Antibody Fv variants against an Immunity protein 35 domain-containing protein

The target was an Immunity protein 35 domain-containing protein from Micromonosporaceae.

Target sequence (residues unprefixed): MTEDEARELMSRLLGTQNQIALHPFEFGWAAQEILSPEQRAQGMHVGQGVFIIDQDGVVTAHRSLPPRLIIEEYKAARQTGQTSGRQVWPTTEQPAT

Starting Fv (heavy chain H:, light chain L:, each numbered sequentially): VH: EVQLVQSGAEVKKPGASVKVSCKASGYTSTPSNFHWVRQAPGQGLEWIGGIYANLGSAFYRRKFQGRVTMTADTSTSTVYMELSSLRSEDTAVYYCARDNLAPLPFDYWGQGTLVTVSS VL: DVQVTQSPSSLSASVGDRVTITCRSSESVTTSDGRSNLSWYLHKPGKAPQLLIYEASTRFSGVPDRFSGSGSGTDFTLTISSLQPEDFATYYCQQSLTTPITFGQGTKVEIK

Folding the sequences together gives this model.
């Protein structure tokens, strides 16, 4: 998948018109929604995590840390076969038409 | 403040269908991942499925596939669950709930909709 | 599917008692980053469920500090340090690591 496809997927998955920052690495991207100063003042960033999108379009939700740290955690887990993050896309159930 | 408001109680006969609505308010530009959970009398909570409203992508627990349809109207911030071929064991309170995709699972719930299926 | 089992199914307690409820999952719900995808809800008849604890041990906004959660992997505990009259309810644990999302069968906390 391309970077533009990953950005579009995240914008639709999050339901946002805000910009999506993407941080590329060898297995895909780390993504964050960029909130406005007004949105941050309202506390909208509280609980917001980082998302990893792999090259196959699998999206995982991760805790609220700088993207470079999330990338390092993801890479380490992948090398040992462990689960990193909570998979949010695609789901394991069949989509409706 | 985020609020989820569901449609009113329904009484149905076996074999009919029911469509429950869940209207979200208080959002600014937050994720729109919604889930449906039911509780039959004397029973625990049972997850039915969910929907990514902005993708129109629904996903169902296997036991409900073929009988449940989840849809969204993003222009009115409303999601729907339709359950068909109703049976008496489908009598339950049906809840919608939000998953913000952040670490919070179901942080806000609708008030519930009682669906009664009487033979 | 990941099954989640609570213990006990019910208990009787008095105001001021310490209450402990356990939750066991059939598979680990803790990811390598240490995040446990395990939550606790309070449910009273005629009301919507209320989130108490997420990520095993983090209190949701507005939840009193008498509620605490602990555990990782497959074994989790909800503790109410001093039971209050409003705490008589049914409590559910929930795993959210993978679909289908599954709840424990519930633990009813009744007045003695």
């Amino acid at each position: 998948m391309t970077e533009d496809e990953a950005r579009e997927l995240m914008s639709r998955l999050l339901g946002t018109q805000n910009q999506i920052a993407l941080h590329p690495f060898e297995f895909g991207w780390a993504a964050q929604e960029i909130l406005s100063p007004e949105q941050r003042a309202q506390g909208m960033h509280v609980g917001q995590g980082v998302f990893i999108i792999d090259q196959d379009g699998v999206v995982t939700a991760h805790r609220s840390l700088p993207p470079r740290l999330i990338i390092e955690e993801y890479k380490a887990a992948r090398q040992t076969g462990q689960t990193s993050g909570r998979q949010v896309w695609p789901t394991t159930e069949q989509p409706a038409t | 403040e985020v609020q989820l408001v569901q449609s009113g109680a329904e009484v149905k006969k076996p074999g009919a269908s029911v469509k429950v609505s869940c209207k979200a308010s208080g959002y600014t530009s937050t994720p729109s991942n919604f889930h449906w959970v039911r509780q039959a009398p004397g029973q625990g909570l049972e997850w039915i499925g969910g929907i990514y409203a902005n993708l129109g992508s629904a996903f169902y627990r296997r036991k409900f596939q073929g009988r449940v349809t989840m849809t969204a109207d993003t222009s009115t911030s409303t999601v729907y669950m339709e359950l068909s071929s109703l049976r008496s064991e489908d009598t339950a309170v049906y809840y919608c709930a939000r998953d913000n995709l952040a670490p919070l699972p179901f942080d806000y719930w609708g008030q519930g909709t009682l669906v009664t299926v009487s033979s | 599917d990941v099954q989640v089992t609570q213990s006990p199914s019910s208990l009787s307690a008095s105001v001021g008692d310490r209450v402990t409820i356990t939750c066991r999952s059939s598979e680990s719900v803790t990811t390598s980053d240490g995040r446990s995808n395990l939550s606790w809800y309070l449910h009273k008849p005629g009301k919507a469920p209320q989130l108490l604890i997420y990520e095993a041990s983090t209190r949701f906004s507005g939840v009193p500090d008498r509620f605490s959660g602990s555990g990782s992997g497959t074994d989790f505990t909800l503790t109410i340090s001093s039971l209050q009259p409003e705490d008589f309810a049914t409590y559910y644990c929930q795993q959210s690591l993978t679909t289908p999302i599954t709840f424990g069968q519930g633990t009813k906390v009744e007045i003695k």

Nothing was measured in a laboratory; all structures and outcomes were computed predictions.

In step 1, H:L101V/L:D33K/L:L97H sharply lowered predicted affinity relative to the start, which remained the working design. In CDR-H3, H:L101 had packed against L13, F51 and V88. In CDR-L1, L:D33 had sat near E73, its backbone hydrogen-bonded to R63, while L:L97 in CDR-L3 only grazed the target. The variant could not be placed reliably, leaving the cause unresolved.

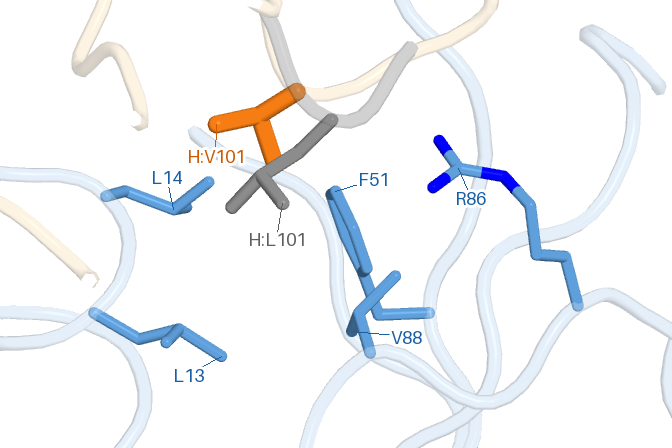
H:L101V is overlaid on the earlier pose, with the old side chain gray, the new one orange and target residues, including L13, F51 and V88, blue. The close-ups each come from a single predicted structure, whose polar contacts are dashed; a bond that most other predictions lack is treated as absent in the text.

Step 2, H:N54M/H:D99F/L:T99L, improved the modelled interface and became the working design. H:M54 in CDR-H2 added a backbone hydrogen bond to R12. H:F99 in CDR-H3 gave up a salt bridge to R86, but H:L104 and L:S96 gained contacts with that arginine. L:L99 in CDR-L3 exchanged hydrogen bonds to T92 for packing against E93. Together, the new contacts apparently outweighed the lost polar ones.

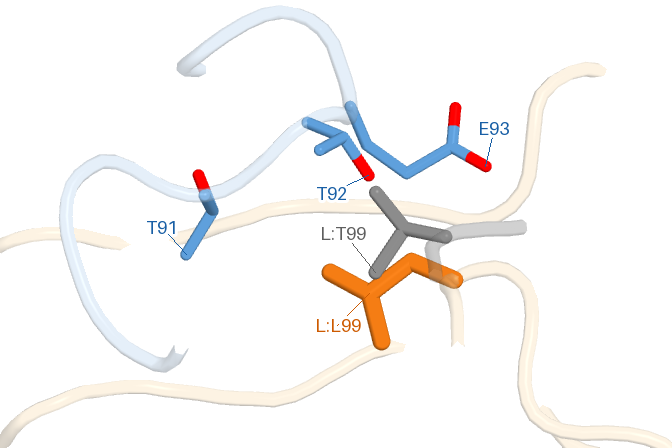
L:T99L is shown with T91, T92 and E93.

With H:P103R/L:D33K in step 3, computed binding dropped steeply, and no dependable pose emerged. H:P103 in CDR-H3 had only brushed G47, whereas L:D33 had contacted R63 and S84. Lysine might have been expected to suit the acidic E73, but repulsion from R63 could have offset that attraction.

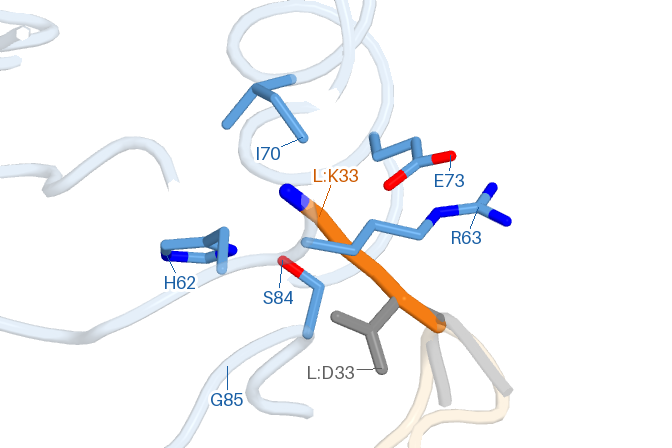
L:D33K is overlaid on the earlier pose near R63, E73 and S84.

Step 4, H:L101D/L:S96T, came out behind in the prediction. H:D101 formed a salt bridge with R86 but lost L13, and L:T96 in CDR-L3 lost the backbone hydrogen bond to R86. The new ion pair may not have repaid the cost of placing a charge against the nonpolar F51 and V88.

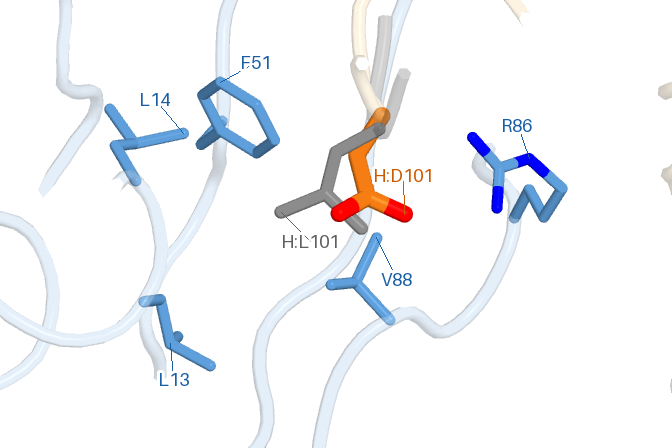
H:L101D is shown with L13, F51, R86 and V88.

In step 5, H:A58T/L:D33K/L:L97R was predicted to bind far worse and had no reliable pose. H:A58 in CDR-H2 had scarcely reached P95, while L:L97 had rested against R86, which could repel an incoming arginine. The recurring L:D33K was also suspect, though never tested alone.

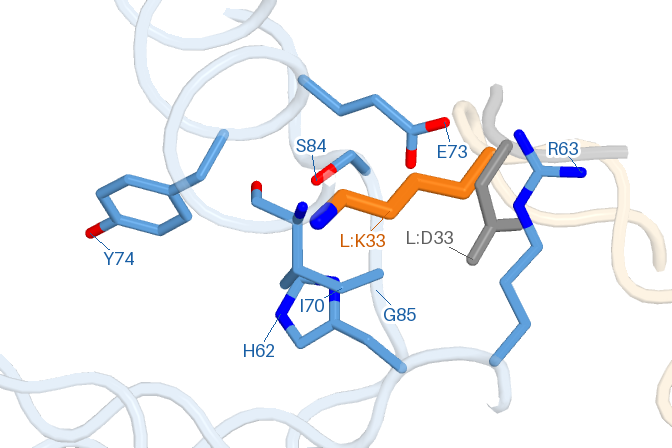
L:D33K is superimposed on the earlier pose beside R63, E73 and Y74.

Predicted affinity fell with H:Y52W/H:A102L/L:S96R in step 6. In CDR-H2, H:W52 kept L13 and W89 but traded a hydrogen bond to the V88 backbone for one to T91. H:L102 in CDR-H3 added contact with A61, while L:R96 brought positive charge close to R86. Both H:L55 and H:L101 lost L13, suggesting disturbed packing as well as repulsion.

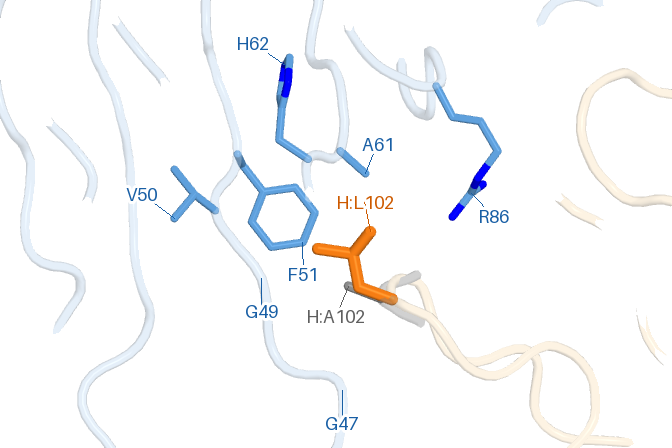
H:A102L is shown with G49, F51 and A61.

Step 7 introduced H:T30Y/H:Y52W/L:D33E, and the modelled interface deteriorated. H:Y30 in CDR-H1 contacted T16 instead of G15. L:E33 stayed near E73 and bonded to the G85 backbone, losing R63 and S84. H:W52 again bonded to T91, and H:L101 lost both L13 and V88, so the bulky indole may have displaced this leucine in both tryptophan variants.

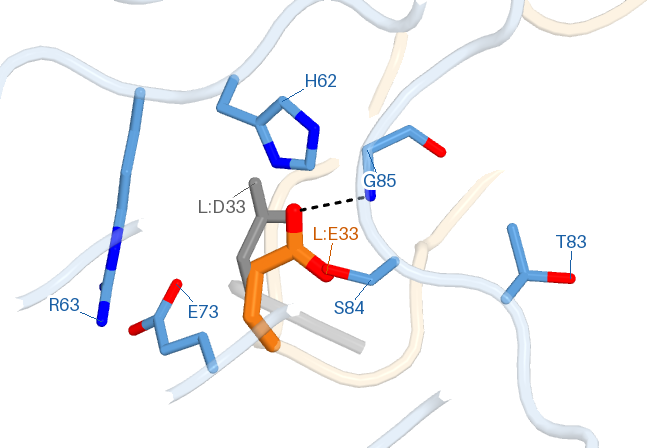
L:D33E is shown with R63, E73 and G85.

In step 8, H:S32Q/L:Y54I left computed binding essentially unchanged and was not retained. H:Q32 in CDR-H1 lost the serine's packing and hydrogen bond with L14, perhaps balanced by new contacts from H:N33 to L13 and H:L101 to L14. Framework position L:54 remained at the fringe, near V46.

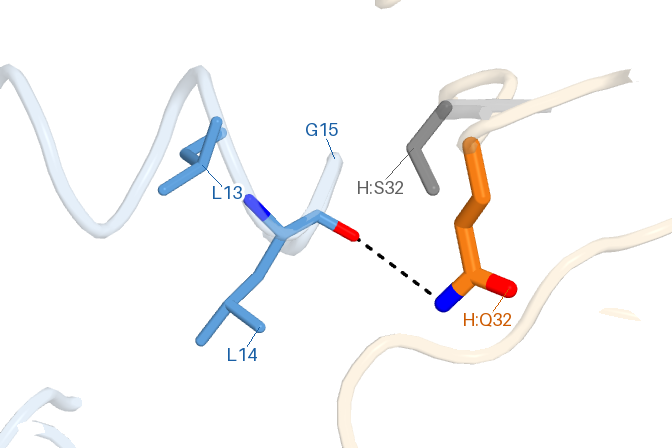
H:S32Q is shown with L13, L14 and G15.

Step 9, H:Y52V/H:P103R/L:R35Q, came out ahead in the prediction and was carried forward. H:V52 lost V88 and T91 but preserved packing against L13 and W89. H:R103 lay against G47 and hydrogen-bonded to the Q48 backbone. L:Q35 in CDR-L1 lost a bond to A61 but still met R63, possibly with less repulsion. H:S32 and H:N33 also gained bonds to the backbone of R12 and L13, respectively. No single substitution could be credited, but the tolerance of H:R103 here pointed toward L:D33K as the problem in step 3.

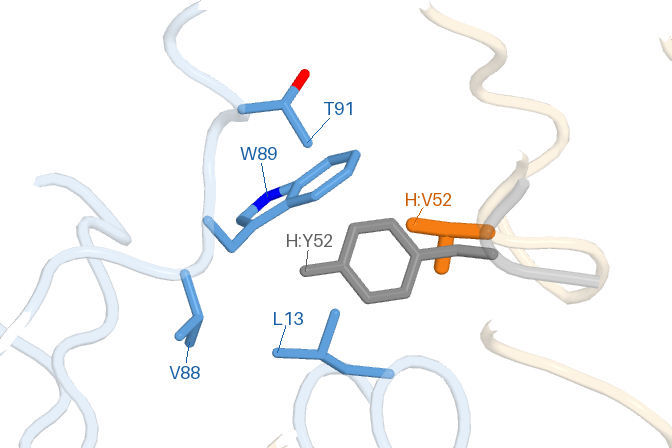
H:Y52V is shown with L13, V88, W89 and T91.

With H:M54N/H:L104G in step 10, predicted affinity rose, giving a new working design. The restored H:N54 packed against R12 as methionine had. H:G104 in CDR-H3 largely withdrew from R86, and L:T31 gained contact with G85. These contacts did not readily explain the gain, although glycine may have eased loop strain.

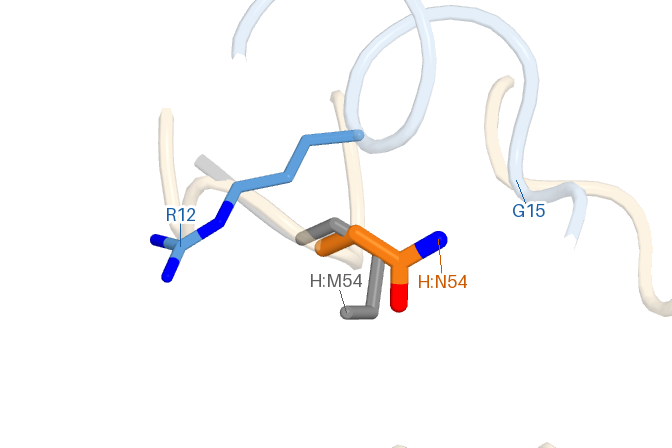
H:M54N is shown with R12 and G15.

Step 11, H:L101Y/H:R103I/L:L99V, sent computed binding far down. H:Y101 and L:V99 kept their predecessors' partners, but H:I103, lacking a side-chain donor, lost the bond to Q48. Contacts from H:N33 to L13, H:A102 to F51 and L:Q35 to R63 also disappeared, while others formed with L9 and A61. Crowding by tyrosine may have contributed, though the contacts only partly explained so large a fall.

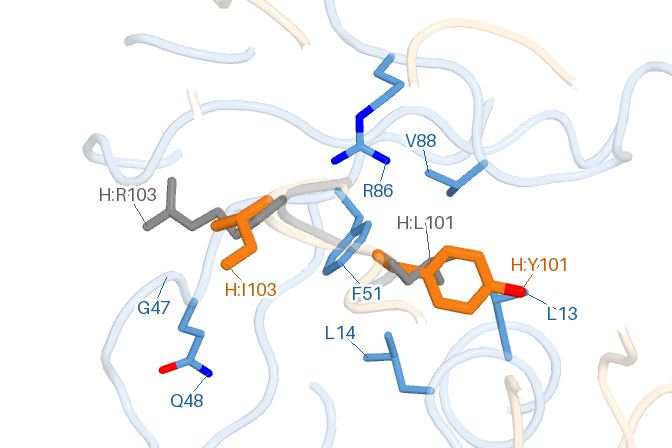
H:L101Y/H:R103I is shown with L13, G47, Q48 and F51.

In step 12, H:N54D/L:D33K/L:Q35R finished far behind in the prediction, without a trustworthy pose. The replaced residues had packed against R12, S84 and R63, respectively. Two added positive charges in CDR-L1 plausibly made that loop a poor match for R63.

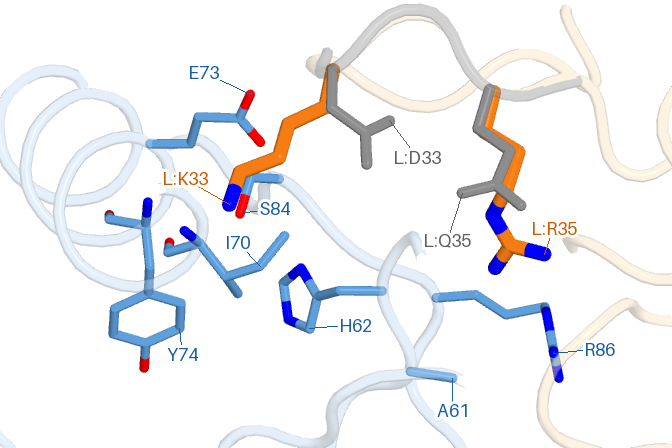
L:D33K/L:Q35R is overlaid on the earlier pose near H62, E73 and S84.

Step 13, H:A102S/L:N37D, was predicted to bind worse. H:S102 added hydrogen bonds to Q48 and the G49 backbone, and L:D37 in CDR-L1 replaced a hydrogen bond and packing with a salt bridge to R86. Stripping water from these more polar groups may have cost more than their bonds returned.

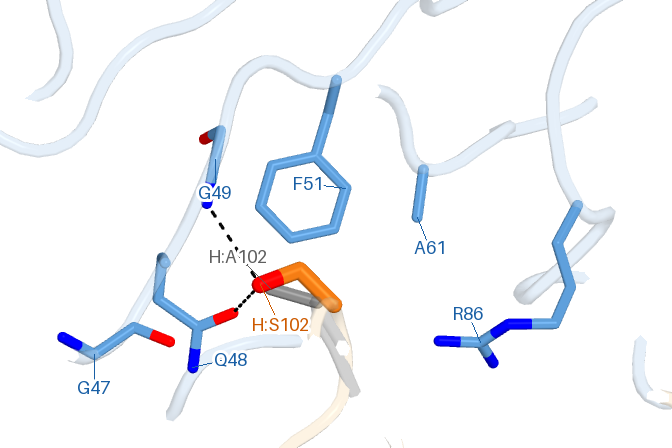
H:A102S is shown with Q48, G49, F51 and R86.

After H:N54D/H:A58T/L:L97R in step 14, predicted affinity declined. H:D54 gained a backbone hydrogen bond to R12, and H:58 made no consistent contact with either side chain. L:R97 lost most of the leucine's packing against R86, a likely liability given their like charges.

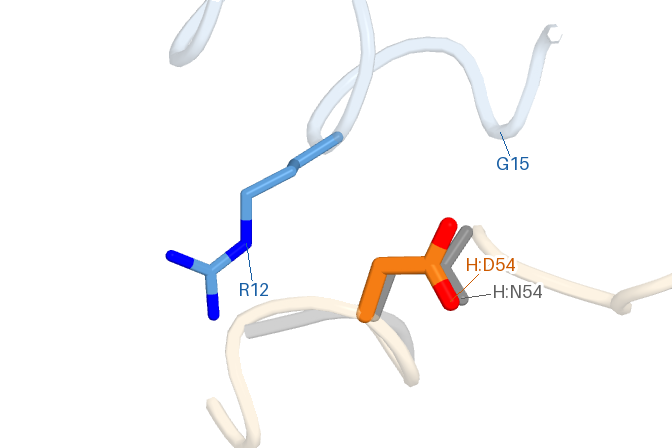
H:N54D is shown with R12 and G15.

With H:S32D/H:V52D/H:A58W in step 15, the modelled interface deteriorated severely, and the binder could not be positioned reliably. H:S32 had bonded to the R12 backbone, H:V52 had lain against L13 and W89, and H:A58 had lacked a stable partner. A carboxylate on that hydrophobic patch was one plausible cause.

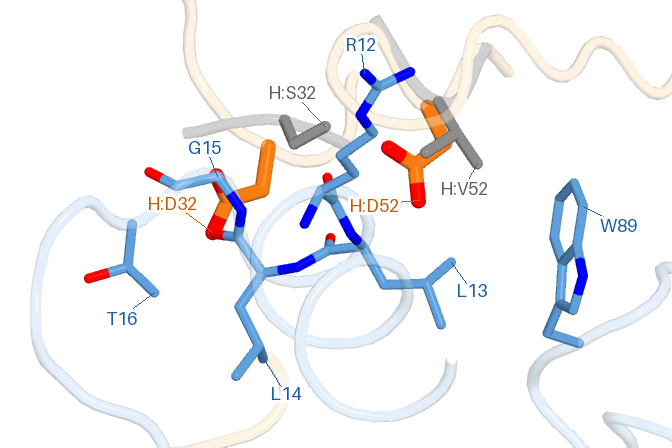
H:S32D/H:V52D is overlaid on the earlier pose near R12, L13 and W89.

Step 16, H:S57D/H:L101T/L:D33R, greatly reduced computed binding and likewise gave no credible pose. H:S57 in CDR-H2 had contacted W89, H:L101 had covered L13, F51 and V88, and L:D33 had met S84. Greater polarity at the hydrophobic sites, another basic residue at L:33, or both could have been responsible.

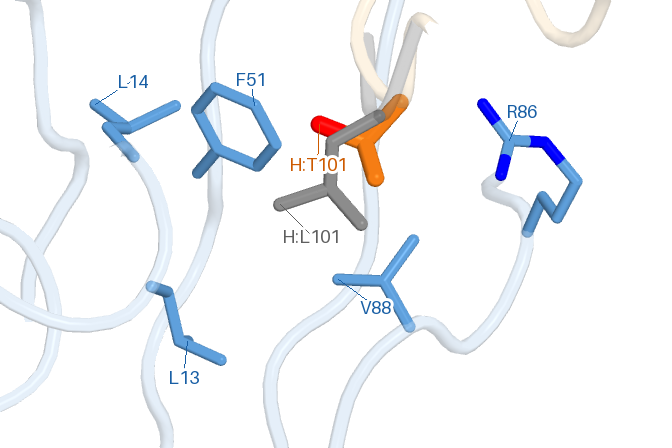
H:L101T is superimposed on the earlier pose beside L13, F51 and V88.

The best design overall was that of step 10, predicted to bind far better than the start, with a confidently modelled interface. Its net substitutions were H:Y52V/H:D99F/H:P103R/H:L104G/L:R35Q/L:T99L.

Final sequence: VH: EVQLVQSGAEVKKPGASVKVSCKASGYTSTPSNFHWVRQAPGQGLEWIGGIVANLGSAFYRRKFQGRVTMTADTSTSTVYMELSSLRSEDTAVYYCARFNLARGPFDYWGQGTLVTVSS VL: DVQVTQSPSSLSASVGDRVTITCRSSESVTTSDGQSNLSWYLHKPGKAPQLLIYEASTRFSGVPDRFSGSGSGTDFTLTISSLQPEDFATYYCQQSLTLPITFGQGTKVEIK

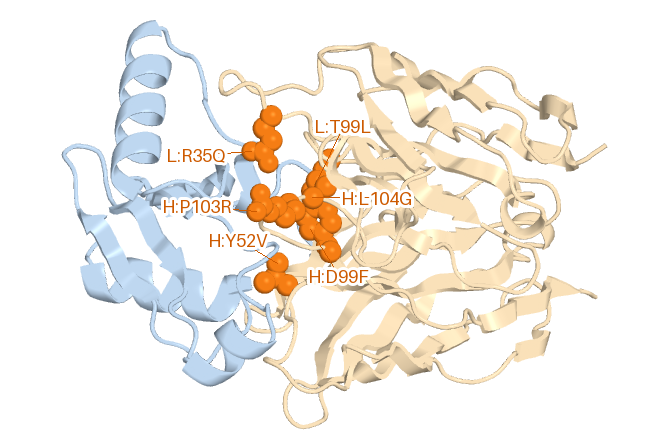
The final complex is shown with the target pale blue, the binder pale orange and side chains differing from the start as orange spheres.

Because substitutions always came in groups, preferences at single positions remained inferences. The predictions favored moderately sized aliphatic residues on the target's hydrophobic surface: leucine at H:101 against L13, F51 and V88, valine at H:52 and leucine at H:55 against L13 and W89, and alanine at H:102 beside F51. Around this core they favored arginine at H:103 to reach the Q48 backbone, glycine at H:104, leucine at L:99 against T91 and E93, and aspartate at L:33 despite nearby E73. Neutral side chains suited the target's arginines, with L:Q35 at R63 and L:N37 and L:L97 at R86. The predictions disfavored variants with basic residues at L:33, L:96 or L:97, tryptophan or aspartate at H:52, or any tested replacement of H:L101 or H:A102, even when these added a hydrogen bond or salt bridge.